The target is a TFIIB-type zinc ribbon-containing protein from Bacillaceae.

Target sequence: MNCLCEQNGTFDLKVEGDVGADPIWCDVCGHNLDLEEFPLSNELKNDLMEWAGKYGEWIDLDVDRLIPNGVEMEEEHNKQGEQLTEKVKEELKGKYRIRFSRSTMARSYANKSVSKYR

Starting minibinder sequence: SNLDEFLKKLGLSPEQIEKVKDILIEAGKLIAEGKKNYKDAIDWVVEKLKELGVDITSLSTLLRLKKYVFKAKKYFKKGIHDREEILEIFRQ

Predicted complex (target, then binder):
Amino acid sequence: MNCLCEQNGTFDLKVEGDVGADPIWCDVCGHNLDLEEFPLSNELKNDLMEWAGKYGEWIDLDVDRLIPNGVEMEEEHNKQGEQLTEKVKEELKGKYRIRFSRSTMARSYANKSVSKYR
Amino acid sequence: SNLDEFLKKLGLSPEQIEKVKDILIEAGKLIAEGKKNYKDAIDWVVEKLKELGVDITSLSTLLRLKKYVFKAKKYFKKGIHDREEILEIFRQ
């Protein structure tokens, strides 16, 4: 996979949400990888993109606040992400070391630290 | 709300708004060309905005900017490089 690591490739992946991003990343350098380049089923690719598209819905962007059930929404999103990550592991047949990276944004809104999410 | 309205609410002039759009598009280009990873491109955007006198003080503003950078990246990878076409996509 194209990444910025020394060997121009990676075998260490994480499944992680970020606003508008493809859900698979290099776990070494943080490069956002192109989901279309993975040998995954169309059904799983669609499920991953739908999941990724919901990232951040627990934040009211107009007033910069967590919505009332935002922690619960984030936890459910993380739970779904873990399930999808297991499907990614199965379809990629052990070619990569793959982990799920949980979102902690809802807790971090209490700290309001912009630099933490760069 | 659309990017123009949001930036106006932050107090930006029309000239500053156009420069922010150019910065977001360039960041998307840098990611699409493999010249910066995602985090470095977002850091670059934040620094460029500081040079314009725009200080990002809220997580929701940062999340909005990330969204536009990634839209631009996706369209550069599809071969869409025209500024006005990318700005139209920002409205979607």

However plausible they seem, all structures and binding effects here are computed, not measured.

Is the interaction with the target likely to be reinforced by the binder edit F70N?

Result: No, it is likely left as is. In the binder's fourth helix, Phe70 lies against target Gly20, Ala21 and Asn32. Asn70 keeps the first two and hydrogen-bonds to the backbone of target Val19, while binder Ser60 loses a hydrogen bond. Gains and losses appear to cancel, and the starting design remains the parent, the base for further edits.

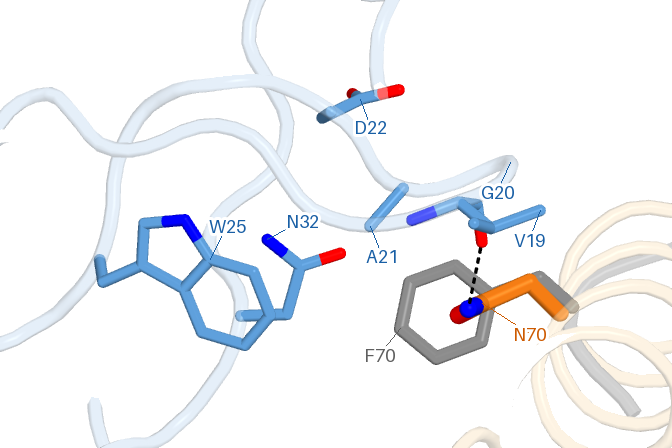
F70N beside target Val19, Gly20, Ala21 and Asn32, with the old side chain gray, the new one orange and target residues blue. Throughout, dashed lines are the polar contacts of just the one model drawn; some don't hold up in repeat predictions, and the text doesn't count them.

True or false: do S60Y, R64H and K66W together change binding very little?

Result: False; predicted binding deteriorates sharply. In the parent's fourth helix, Ser60 hydrogen-bonds to target Leu61 and Asp64, while Arg64 and Lys66 form salt bridges with target Asp62 and Asp18. The variant cannot be placed reliably, so its contacts offer no explanation, and it is dropped.

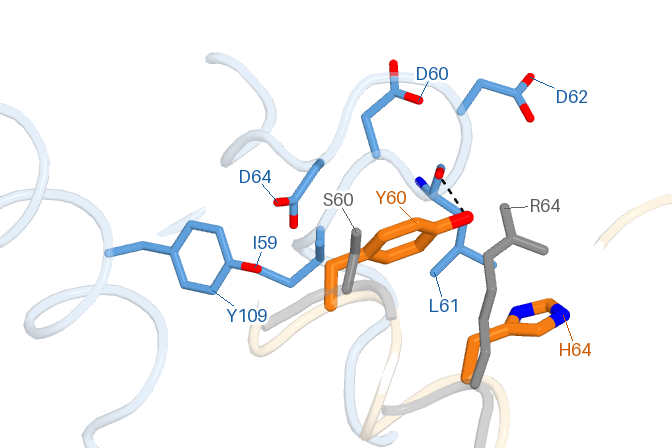
S60Y and R64H near target Leu61, Asp62 and Asp64.

Is a variant with K67L and F70N likely to gain or lose affinity?

Result: It is likely to gain affinity. Asn70 again bonds to the target's Val19 backbone, and Leu67, like the lysine before it, touches Val19. Binder Lys74 adds a hydrogen bond to the target's Gly20 backbone. Since F70N alone is neutral, K67L seems to make the difference, probably because leucine suits a greasy valine better than a charged side chain does. Both edits join the parent.

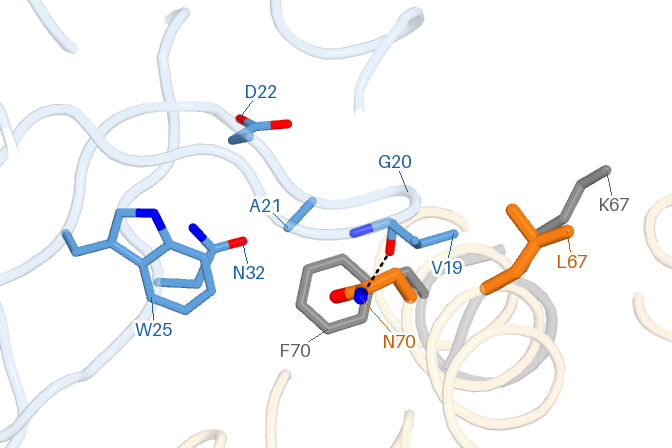
K67L and F70N beside target Val19, Gly20 and Ala21.

Would V46E, E47W and L63S hurt how this binder sticks to the target?

Result: Yes, they are predicted to hurt. In the binder's third helix, position 46 loses a faint touch on target Arg118, and position 47 makes no lasting contact either way. Leu63, in the fourth helix, nestles among target Val19, Leu61 and Met105, which Ser63 only grazes. Emptying that hydrophobic patch is the likeliest cost. The parent stays.

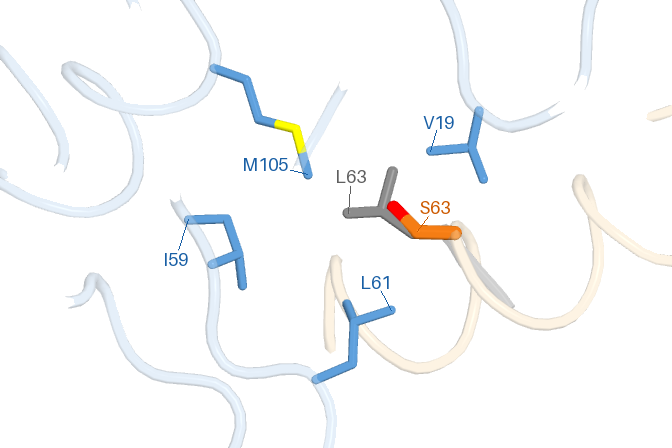
L63S among target Val19, Leu61 and Met105.

Suppose I31T, L62E and K74Q were present in this trial: would the binder be poorer?

Result: Yes, a poorer one is predicted. Binder positions 31 and 62 have little or no target contact before or after. Gln74 gives up the lysine's salt bridge to target Asp22 and its hydrogen bond to Gly20. That may explain the decline, despite a new bridge from binder Lys77 to target Asp34. The edits are discarded.

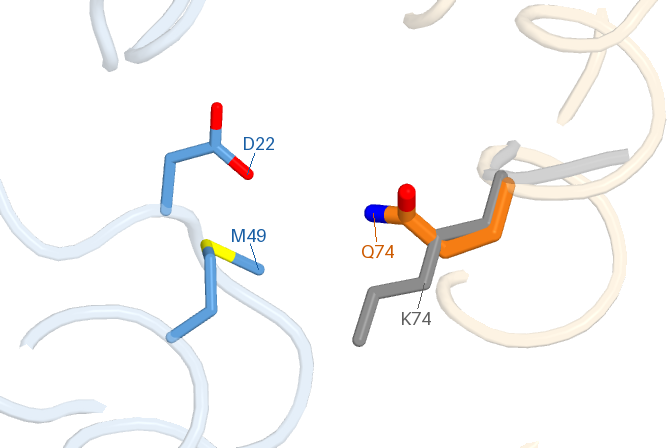
K74Q near target Asp22, with the old binder laid onto the new pose.

What is the impact of N37V on binding strength?

Result: Predicted binding strength increases. In a binder loop, Asn37 hydrogen-bonds to the backbone of target Cys29 and touches His31. Val37 loses the bond but rests against target Leu4, Cys29 and His31, suggesting that nonpolar contact is worth more here. This lone edit is carried forward.

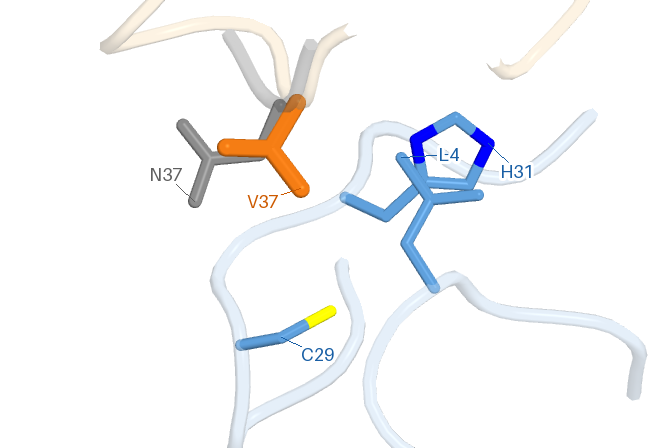
N37V beside target Leu4, Cys29 and His31.

Is the interaction likely to be reinforced by V37P, N70E and K73F?

Result: No, it is likely undermined severely. Pro37 retains only a glancing contact with target Cys29. Glu70 loses the bond to the target's Val19 backbone, and Phe73 trades the lysine's hydrogen bond to target Asn32 for contact with His31 and Asn32. Binder Lys39 also ends up near the like-charged target Lys14. Any of these could contribute, and the parent stands.

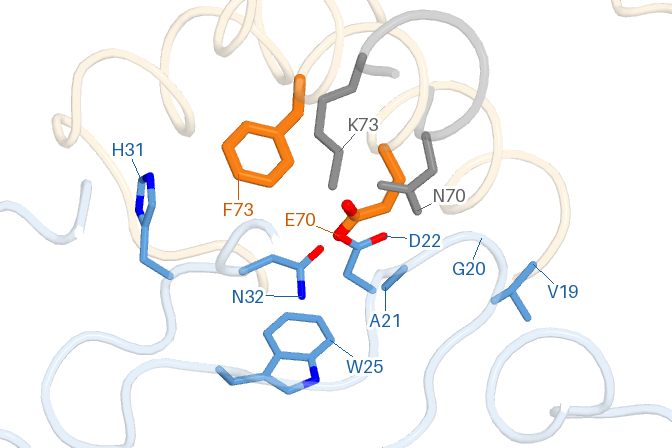
N70E and K73F near target Val19, Gly20, Ala21, His31 and Asn32.

True or false: do L63F and K73G leave binding much like the parent's?

Result: False; computed binding deteriorates greatly. Phe63 keeps the leucine's partners and adds target Gly56, but binder Ser60 loses its bond to target Leu61, hinting that the ring crowds the site. Gly73 abandons target Asn32 and may loosen the fourth helix. The effects cannot be separated, and neither edit is kept.

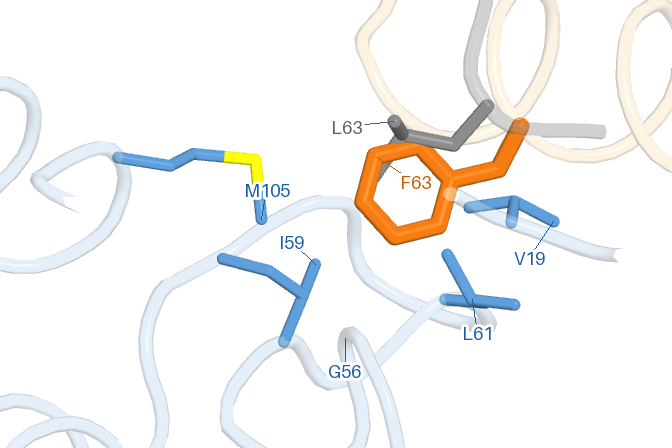
L63F among target Val19, Gly56, Leu61 and Met105.

Is the variant with S58T, S60L and R64I likely to gain or lose affinity?

Result: It is likely to lose a great deal. Binder loop position 58 only brushes target Asp64 either way. Leu60 still touches target Leu61 and Asp64 but makes none of the serine's hydrogen bonds, a plausible cost. Ile64 loses the arginine's contacts with target Leu61 and Asp62, and binder Leu63 slips off Leu61 too. The parent is retained.

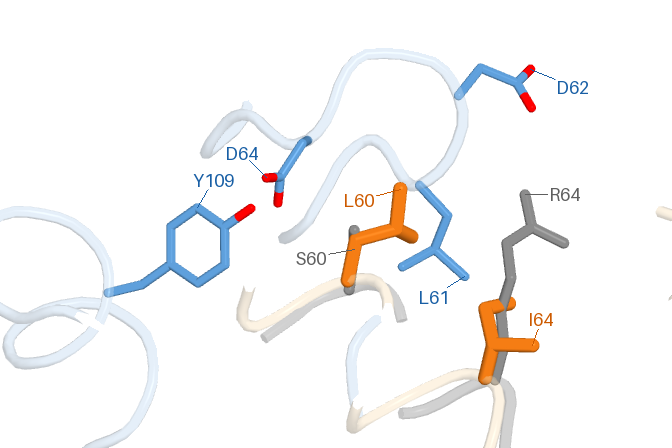
S60L and R64I near target Leu61, Asp62 and Asp64.

Would V37T, L63E and R64H hurt the binder's hold on the target?

Result: Yes, they are predicted to hurt badly. Thr37 keeps only target Leu4, and His64 loses the salt bridge to target Asp62. Glu63 leaves target Val19 and Leu61 and brings a negative charge near Asp18, probably combining repulsion with lost hydrophobic contact. None is adopted.

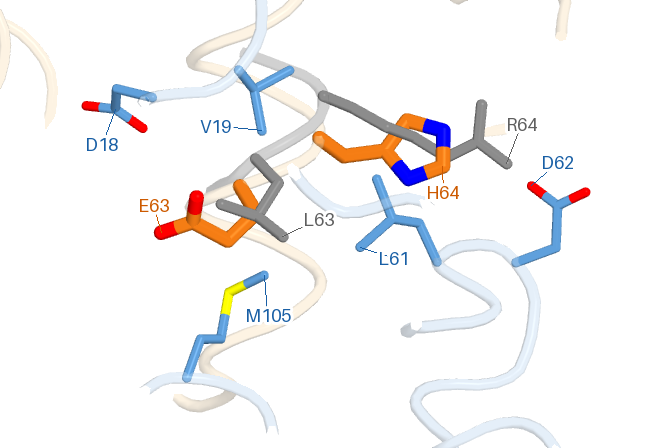
L63E and R64H near target Asp18, Val19, Leu61, Asp62 and Met105.

Suppose V37I, L59F and K77L were present: would the binder be poorer?

Result: Yes, it is modelled as poorer. Ile37 keeps the valine's partners, and Leu77 rests against target Asp34, which the lysine only skims. At the start of the fourth helix, Leu59 touches target Met105 and Tyr109; Phe59 leaves Met105 but spreads across Tyr109, Lys112, Ser113, Val114 and Tyr117. These wider contacts do not explain the decline, though binder Arg64 and Lys74 each lose an interaction. The parent stays.

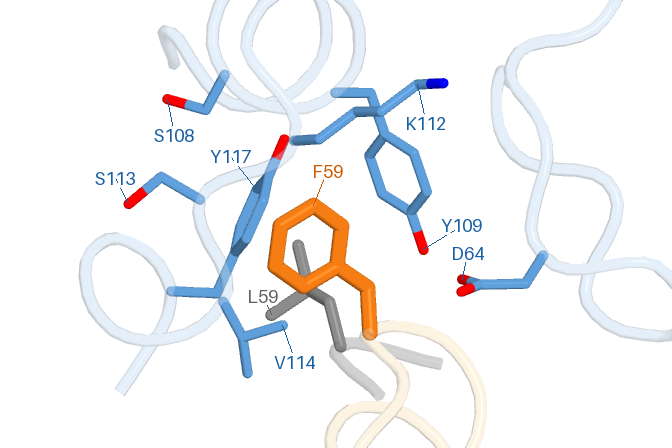
L59F beside target Tyr109, Lys112, Ser113, Val114 and Tyr117.

What do S58L, L59Y and S60A do to binding strength?

Result: Predicted strength decreases. Leu58 still only grazes target Asp64, and Tyr59 keeps target Tyr109 but loses Met105. Ala60 bonds through its backbone to target Asp64 and Tyr109, but lacks the serine's hydroxyl, which may matter beside an aspartate. The edits are set aside.

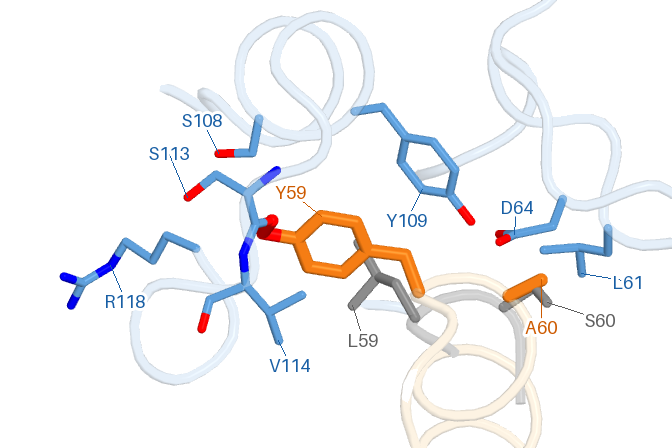
L59Y and S60A near target Leu61, Asp64 and Tyr109.

Is the interaction likely to be reinforced by S60I, L67I and N70L?

Result: No, it is likely much undermined. No trustworthy pose emerges, so the new contacts are unknown. The edits remove the parent's hydrogen-bonding side chains at 60 and 70 and reshape its contact with target Val19, but none can be singled out. The parent is unchanged.

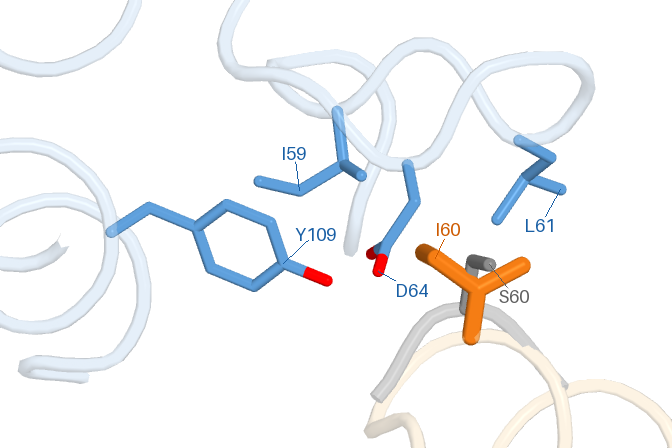
S60I near target Leu61, Asp64 and Tyr109.

True or false: do Y38P, L59R and L62Y change binding very little?

Result: False; predicted binding improves. At the start of the binder's third helix, Pro38 gives up the tyrosine's hydrogen bond to target Asp18, keeps Trp25 and adds His31. Arg59 leaves target Met105 but stays against Tyr109 and hydrogen-bonds to Ser108, which may favor a long chain with a polar tip. Position 62 has no lasting contact either way. The credit cannot be divided, and all three join the parent.

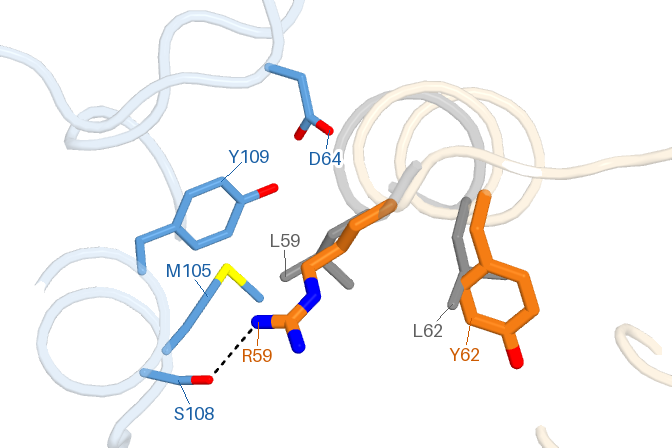
L59R and L62Y near target Met105, Ser108 and Tyr109.

Is a variant with L67A and K74L likely to gain or lose affinity?

Result: It is likely to lose heavily. Ala67 still reaches target Val19, though with a smaller side chain. Leu74 forfeits the salt bridge to target Asp22 and the hydrogen bond to Gly20. Together with the earlier K74Q trial, this suggests that a positive charge belongs here, although neither trial isolates it. Both edits are dropped.

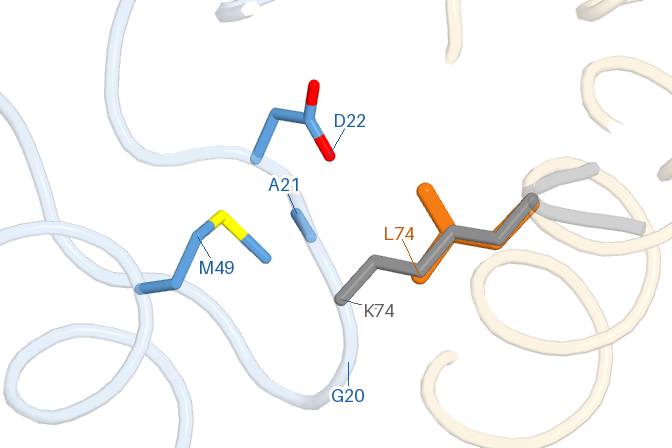
K74L near target Gly20, Ala21 and Asp22.

Would N2M, R64I and F90W hurt how the binder sticks?

Result: No, they should actually help. Positions 2 and 90, in the binder's first and fifth helices, make no lasting target contact before or after. Ile64 exchanges the salt bridge to target Asp62 for nonpolar contact with Leu61, and binder Ser60 gains a hydrogen bond to target Asp64. R64I also appears in an earlier, much poorer variant that lacks Ser60, so its value may depend on its neighbors. All three edits are kept.

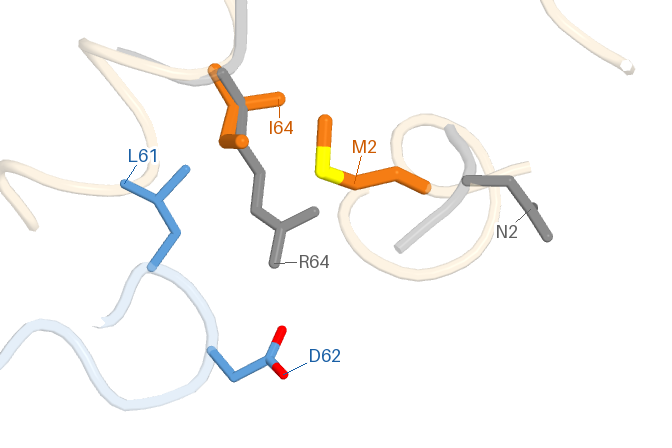
R64I and N2M, with target Leu61 and Asp62.

This design is the best overall and is predicted to bind far better than the start, with a confidently modelled interface. It carries N2M, N37V, Y38P, L59R, L62Y, R64I, K67L, F70N and F90W.

Final sequence: SMLDEFLKKLGLSPEQIEKVKDILIEAGKLIAEGKKVPKDAIDWVVEKLKELGVDITSRSTYLILKLYVNKAKKYFKKGIHDREEILEIWRQ

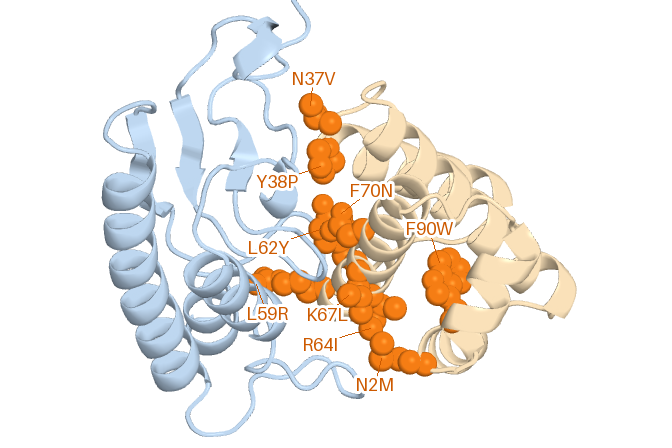
The whole final complex, with the target pale blue, the binder pale orange and side chains that differ from the start as orange spheres.

What, then, does this target want? The predictions favor a fourth helix with a hydrophobic center: binder Leu63 against target Val19, Leu61 and Met105, Leu67 against Val19 and, in this setting, Ile64 against Leu61. Around it they favor polar partners: a small Ser60 bonding to target Asp64, Arg59 reaching Ser108 and Tyr109, and lysines at 66, 73, 74 and 77 meeting target Asp18, Asn32, Asp22 and Asp34. Position 70 accepts asparagine or phenylalanine. Beyond that helix, nonpolar Val37 and Pro38 cover target His31 and Trp25.

The predictions argue against bulk at binder position 60, a small, acidic or aromatic residue at 63, and removing the lysines at 73 or 74, though these warnings all come from combined edits.